# A nanobody against a Micrococcales LysM protein

A tryptophan stands out on one strand of the target, a LysM peptidoglycan-binding domain-containing protein from Micrococcales. All structures and binding outcomes here are computed predictions, and none comes from an experiment.

Target sequence: MGYGIGLPADGPGDCAGPAELFIGTWDGKSITEMLRPENVVDMGPREFAEGEVDYDGQGRVATYTVAAGDVVGVIGERLCIYNGVMIANLNGHKGDEPIQPGEVLVINPEAVPGFEYEDPYG

Starting nanobody: EVQLVESGGGLVQPGGSLRLSCTTSTSGDIILITGWYRQAPGKQRELVASINRRGKIEYADSMKGRFTISRDNARNTVFLEMNNLTTEDTAVYYCNAVAVDDDLEMYPYWGQGTQVTVSS

Predicted structure:
């Protein structure tokens, strides 16, 4: 067995490699994918990302419950997600529409049974 | 980069069935969606069916109920089972894969096509 040393968000570590939330279209079809979902990891609370992370039964980050004052881009940084602002799009927000305290954001669609993406612009 | 190899086309009588296969391989790109398109002579290429990474399937409205897309992840192969074929299904069938590279640039990839001919 090899032990790796995981570093917390507040320490001198970094994400091993970011996960990437991709939202796009092909031939009129919406594409929503968490790329490299194994890289989604909670690096710990910080200013503007103080909400609660929930996991599925396999230990994958599934959802994030928004705390007052949270900012979606910082939530993405906490969770090692490149383009973290796209989390808002995944959850039905248009443009600059703000996330709300108490809102439960789907983070990894593969970890939330029955999740269906609804394109906020269509 | 993604490479695609189609097989399974051929000549079949009306009312018959065929199964098309598309095997994919990649050297680092992540495939987001795989599907089948077809193009009859003089017509535009049209979607037949697609399947994404989570297994969500879409069919063109005209194909519902007769065609079935499925996937074998262990073999990186996507299948199109075509039943109750008519002469209007005669076309070249193309496997399509849409993938992203390390820079999140999205590219479509196309197979060479396999001819399906439905004729008495």
């Amino acid at each position: 067995m090899g032990y790796g040393i995981g570093l917390p968000a507040d320490g001198p570590g970094d994400c091993a490699g970011p996960a990437e939330l991709f939202i796009g279209t092909w031939d009129g079809k919406s594409i929503t994918e968490m790329l490299r979902p194994e890289n989604v990891v909670d690096m710990g609370p910080r200013e503007f990302a103080e909400g609660e992370v929930d996991y599925d039964g396999q230990g994958r980050v599934a959802t994030y419950t928004v705390a007052a004052g949270d900012v979606v881009g910082v939530i993405g940084e906490r969770l090692c997600i490149y383009n973290g602002v796209m989390i808002a799009n995944l959850n039905g927000h248009k443009g600059d529409e703000p996330i709300q305290p108490g809102e439960v954001l789907v983070i990894n669609p593969e970890a939330v049974p029955g999740f269906e993406y609804e394109d906020p612009y269509g | 980069e993604v490479q695609l190899v189609e097989s399974g086309g051929g000549l079949v009588q009306p009312g018959g069935s065929l199964r098309l296969s598309c095997t994919t391989s990649t050297s680092g790109d992540i495939i987001l969606i795989t599907g089948w398109y077809r193009q009859a002579p003089g017509k535009q290429r049209e979607l037949v069916a697609s399947i994404n990474r989570r297994g969500k399937i879409e069919y063109a409205d005209s194909m519902k109920g007769r065609f079935t897309i499925s996937r074998d992840n262990a073999r990186n192969t996507v299948f199109l089972e075509m039943n109750n074929l008519t002469t209007e299904d005669t076309a070249v069938y193309y496997c399509n894969a849409v993938a992203v590279d390390d820079d999140l640039e999205m590219y479509p990839y196309w197979g060479q096509g396999t001819q399906v001919t439905v004729s008495s």

That tryptophan is target W26, and it shares the site with hydrophobic F22, I31 and L35 and charged E20, D27, K29, E33, R36 and E110. Numbering is sequential along each chain and follows no antibody scheme. Every edit is made to the binder, starting from the running best.

## The tryptophan and the CDR2 edge

Trial 1 makes V98R in CDR3, replacing a valine that rests against target W26. The variant is predicted to bind far more weakly than the starting design, which remains the running best. No reliable pose emerges, plausibly because a long, charged side chain fits poorly where a compact one meets the indole ring.

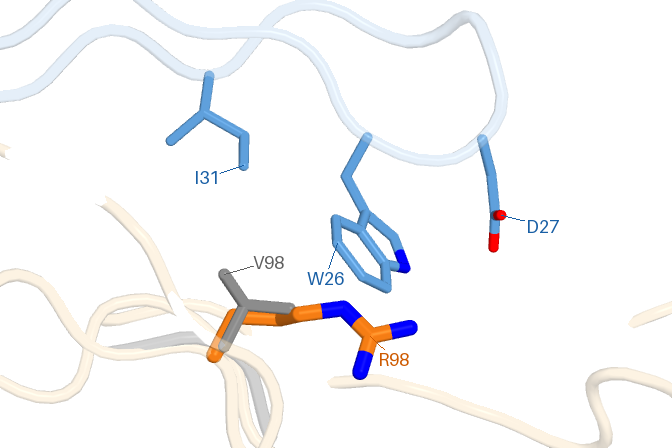
V98R near target W26, D27 and I31, with the old side chain gray, the new one orange and target residues blue. Throughout, dashed lines are the polar contacts of just the one model drawn; the description keeps to bonds found in a majority of the models.

Trial 2 combines R53Y and R54H in CDR2. Binder R53 forms a salt bridge with target E33, while R54 hydrogen-bonds to the backbone of target T32 and touches P109 and E110. The pair boosts predicted binding and is carried forward. Y53 lies against target L35 and bonds to the backbone of R36. H54 touches target E110, and both H54 and binder N52 hydrogen-bond to target E33. This network may more than repay the lost salt bridge, though neither edit can be credited alone.

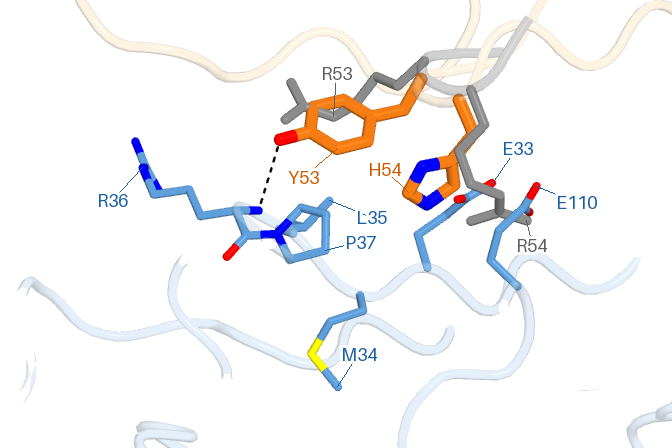
R53Y and R54H near target E33, L35, R36 and E110, with the old binder laid onto the new pose.

## The hydrophobic face and its borders

Trial 3 makes I30D in CDR1 and P108R in CDR3, where the old residues touch target L35 and W26, respectively. With these in place, the target is predicted to be engaged far worse than by the running best. The binder cannot be placed with confidence. Putting charge against either nonpolar surface could be responsible.

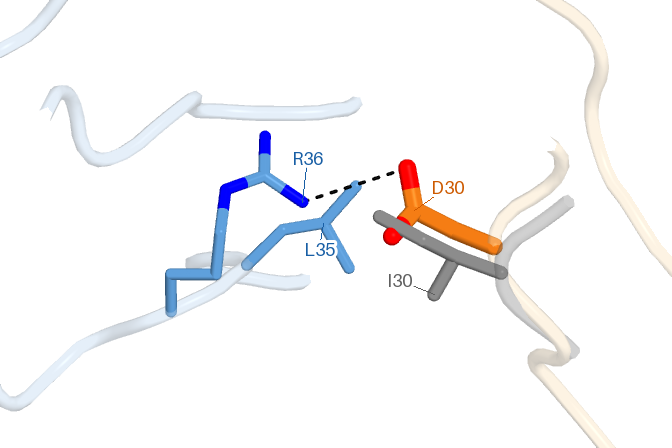
I30D near target L35 and R36.

Trial 4 pairs Y53F with L104R. Binder Y53 contacts target L35 and the R36 backbone, and L104, in CDR3, touches target E20. The variant is expected to bind far more weakly and is dropped. Phenylalanine lacks the tyrosine hydroxyl, and arginine might seem to suit a nearby glutamate, but without a dependable pose the contacts cannot explain the loss.

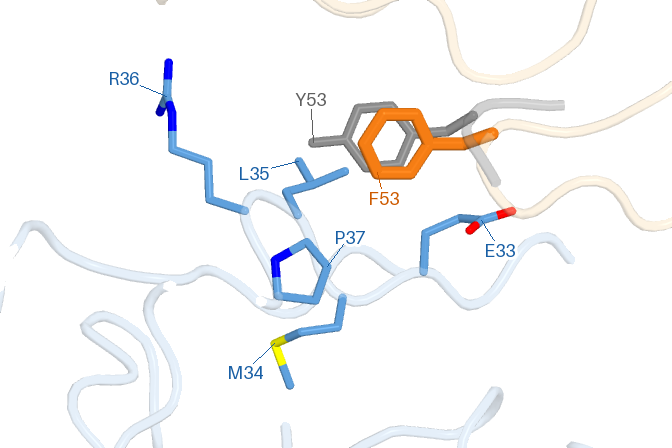
Y53F near target E33, L35 and R36.

Trial 5 makes I30L and L32F in CDR1. Both old residues touch target L35, and L32 also meets target F22 and I31. Swapped into the running best, these edits severely impair predicted binding, leaving the pose uncertain. Both preserve hydrophobicity, so shape or size is the likelier problem.

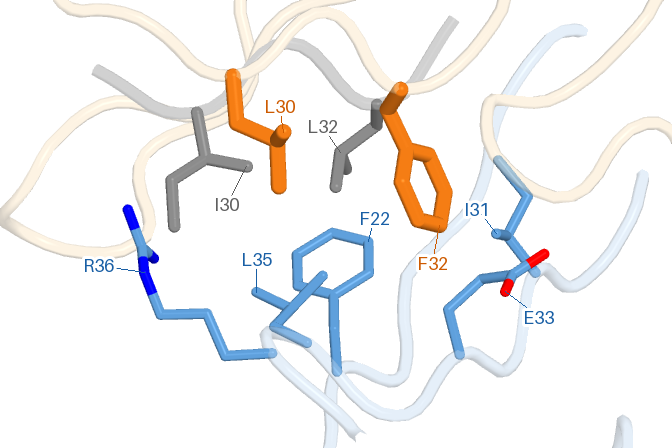
I30L and L32F near target F22, I31 and L35.

Trial 6 makes N96G at the base of CDR3, removing a side chain that only grazes target W26. Modelled engagement is far worse than for the running best. G96 holds no stable contact, and binder Y37, a framework residue, loses its hydrogen bond and packing with target D27. A side chain at 96 may therefore support its neighbours in a way that flexible glycine cannot.

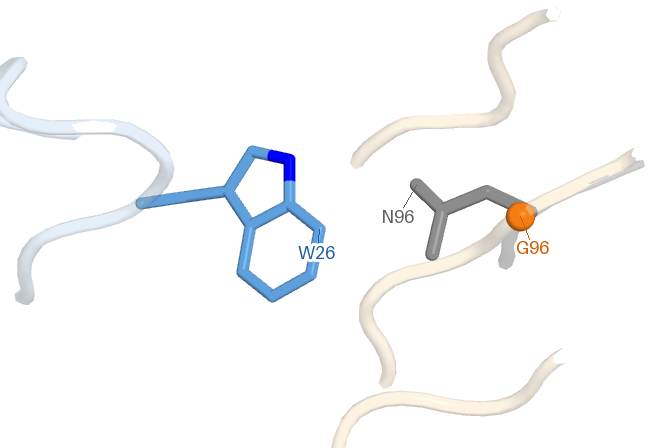
N96G near target W26.

Trial 7 makes L32Y alone, at the leucine nestled among target F22, I31 and L35. The variant is predicted to bind far more weakly and has no trustworthy pose. An aromatic ring is probably too bulky here, which would also fit the result with L32F in trial 5.

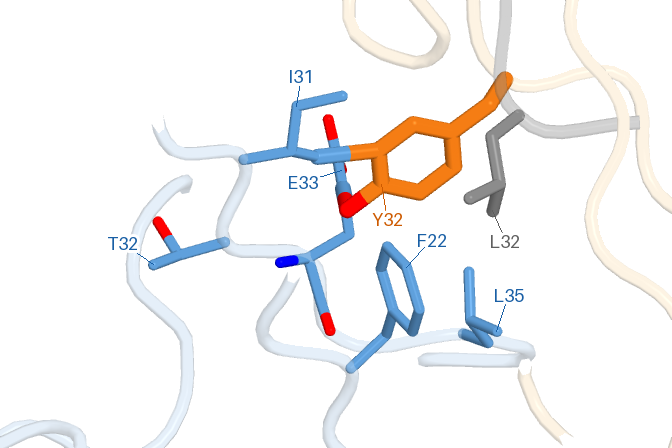
L32Y near target F22, I31, E33 and L35.

Trial 8 combines V100L and L104E in CDR3, where the old residues lean on target F22 and E20, respectively. The edits impair computed binding and are not kept. L100 still meets target F22, while E104 hydrogen-bonds to target Y82 but sits close to the negative E20. Binder N52 and H54 now press against target E33, although H54 loses its hydrogen bond there. Repulsion between the glutamates is a plausible cost, but the larger leucine may contribute.

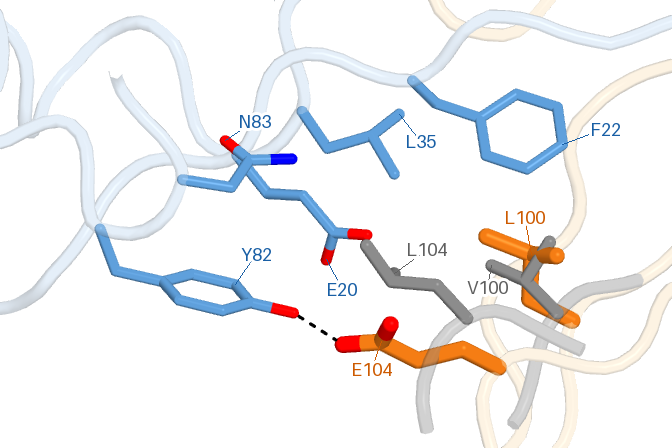
V100L and L104E near target E20, F22 and Y82.

Trial 9 makes I33K and V98I. Binder I33, in CDR1, touches target W26 and I31, and V98 touches the same tryptophan. With these edits, predicted engagement is worse than for the running best. I98 stays against target W26, whereas K33 leaves it and only brushes I31. The thinner hydrophobic contact at 33 may explain the result, though that edit is not tested alone.

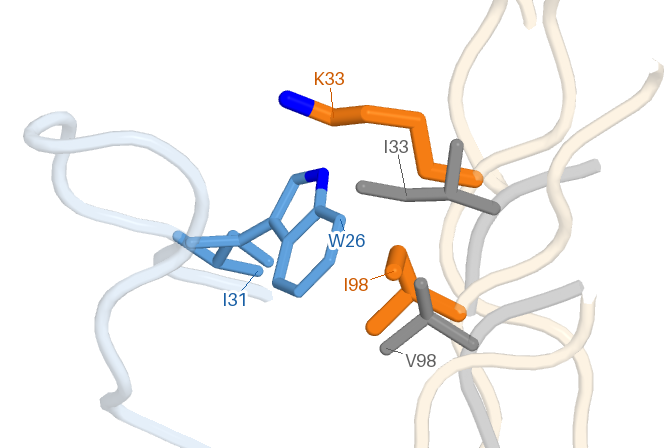
I33K and V98I near target W26 and I31.

## Around target L35 and F22

Trial 10 makes Y53A, trimming the tyrosine that lies on target L35 and bonds to the R36 backbone. The variant is predicted to bind more tightly and becomes the running best, now carrying A53 and H54. Alanine makes no lasting contact, and binder N52 loses its hydrogen bond to target E33, but binder L32 and H54 gain packing against that glutamate. A small residue may let its neighbours settle more favorably, so a visible contact is not always worth keeping.

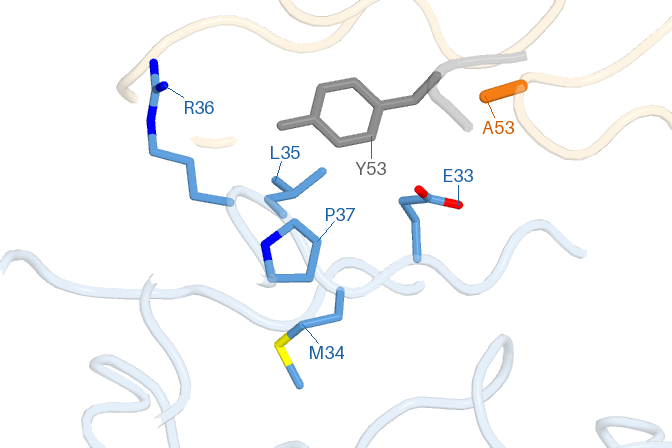
Y53A near target E33, L35 and R36.

Trial 11 introduces V98F and V100Y, replacing the valines on target W26 and F22. Together they sharply reduce predicted binding, and no convincing pose is found. Aromatic rings can stack, but there is probably too little room for one or both of these.

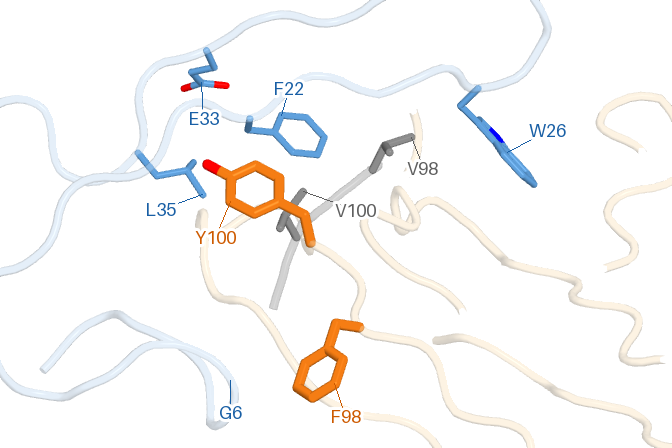
V98F and V100Y near target F22, W26 and L35.

Trial 12 makes G28S in CDR1, where glycine skims target R36, and V100I, where valine meets target F22. The target is expected to be engaged far worse than by the running best. S28 has no persistent contact, I100 touches target F22 and L35, and binder L104 loses target E20. The extra bulk may displace CDR3, or CDR1 may need the flexibility of glycine.

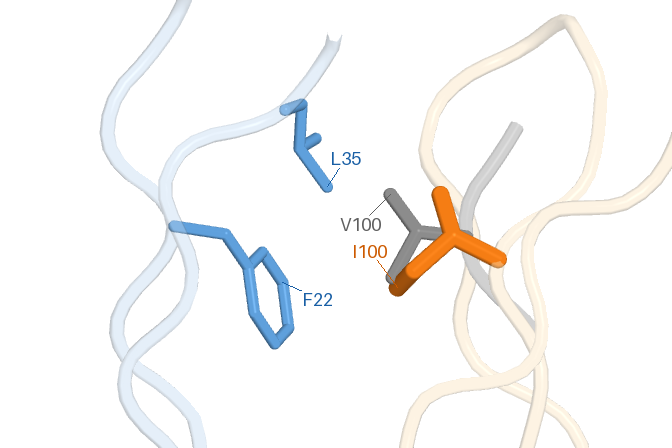
V100I near target F22 and L35.

## The strands and the D27 loop

Trial 13 pairs E58Y in CDR2 with M106Y in CDR3. Binder E58 forms a salt bridge with target K29, and M106 lies against target F22 and W26. The variant is predicted to bind far more weakly, with its placement unresolved. A rigid ring may fail to fit where methionine bends, and losing the salt bridge without a replacement could also matter.

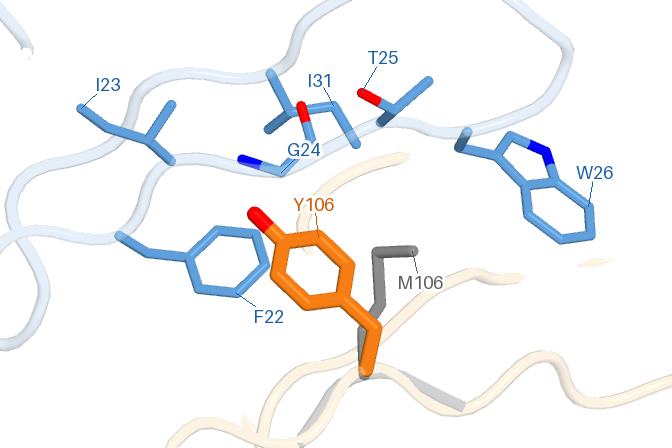
M106Y near target F22, W26 and I31, with the variant laid onto the earlier design's pose.

Trial 14 makes L32D, at a leucine that now touches target F22 and E33. Swapped into the running best, it greatly impairs modelled binding and yields no reliable pose. Aspartate offers less nonpolar surface and would bring negative charge near target E33. Together with the aromatic variants, this suggests a need for a medium-sized aliphatic side chain.

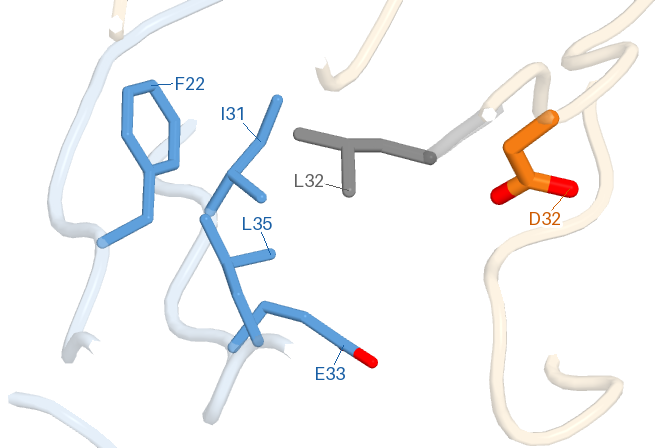
L32D near target F22, I31 and E33, with the variant laid onto the earlier design's pose.

Trial 15 combines E58R and N96V. Binder E58 pairs with target K29, and N96 lightly touches target W26. With both edits in place, the target is predicted to be engaged better than by the running best, and they are kept. R58 still lies against target K29 and gains a salt bridge to D27 and a hydrogen bond to its backbone. V96 only grazes target W26, but binder Y37 now packs against that residue. The gain could come from the new charge pairing, firmer support for Y37, or both.

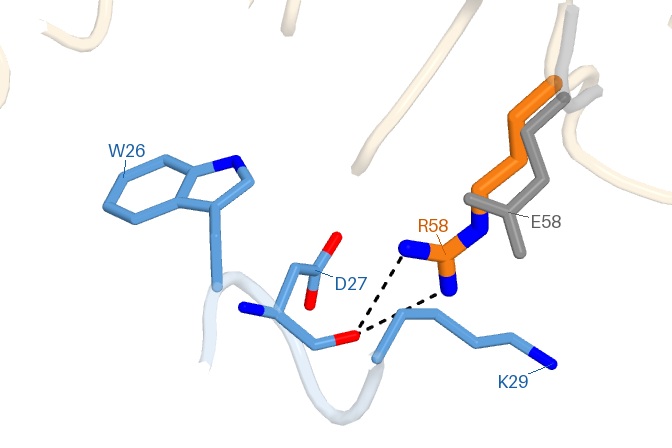
E58R near target W26, D27 and K29.

## The whole interface

The overall best design carries R53A, R54H, E58R and N96V. It is predicted to bind far better than the start, and its interface is modelled with confidence.

Final nanobody: EVQLVESGGGLVQPGGSLRLSCTTSTSGDIILITGWYRQAPGKQRELVASINAHGKIRYADSMKGRFTISRDNARNTVFLEMNNLTTEDTAVYYCVAVAVDDDLEMYPYWGQGTQVTVSS

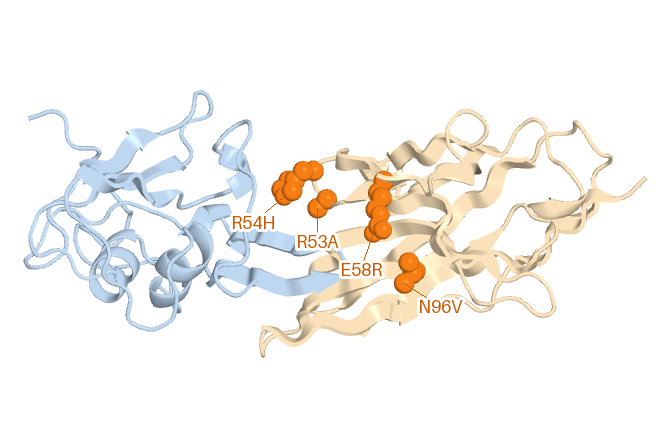
The final complex, with the target pale blue, the binder pale orange and side chains that differ from the start as orange spheres.

The predictions favor a closely fitted hydrophobic centre. Binder I33, Y37, V98, M106, P108 and W110 surround target W26, while L32, V100 and M106 cover target F22. Binder L32 and I33 also meet target I31, and I30 meets target L35. Leucine at 32 and valines at 98 and 100 fare best among the variants tried.

At the rim, the predictions favor polar partners for the target's charges: binder Y37 and R58 for target D27, and binder H54 for target E33. Binder D102, never edited, pairs with target R36. A small residue suits position 53, and the best design has valine at 96 and an uncharged leucine at 104.

They disfavor added charge or aromatic bulk in the centre, glycine at 96, and probably an acid beside target E20. These lessons are firmest at positions 32, 53, 96 and 98, where single edits isolate an effect.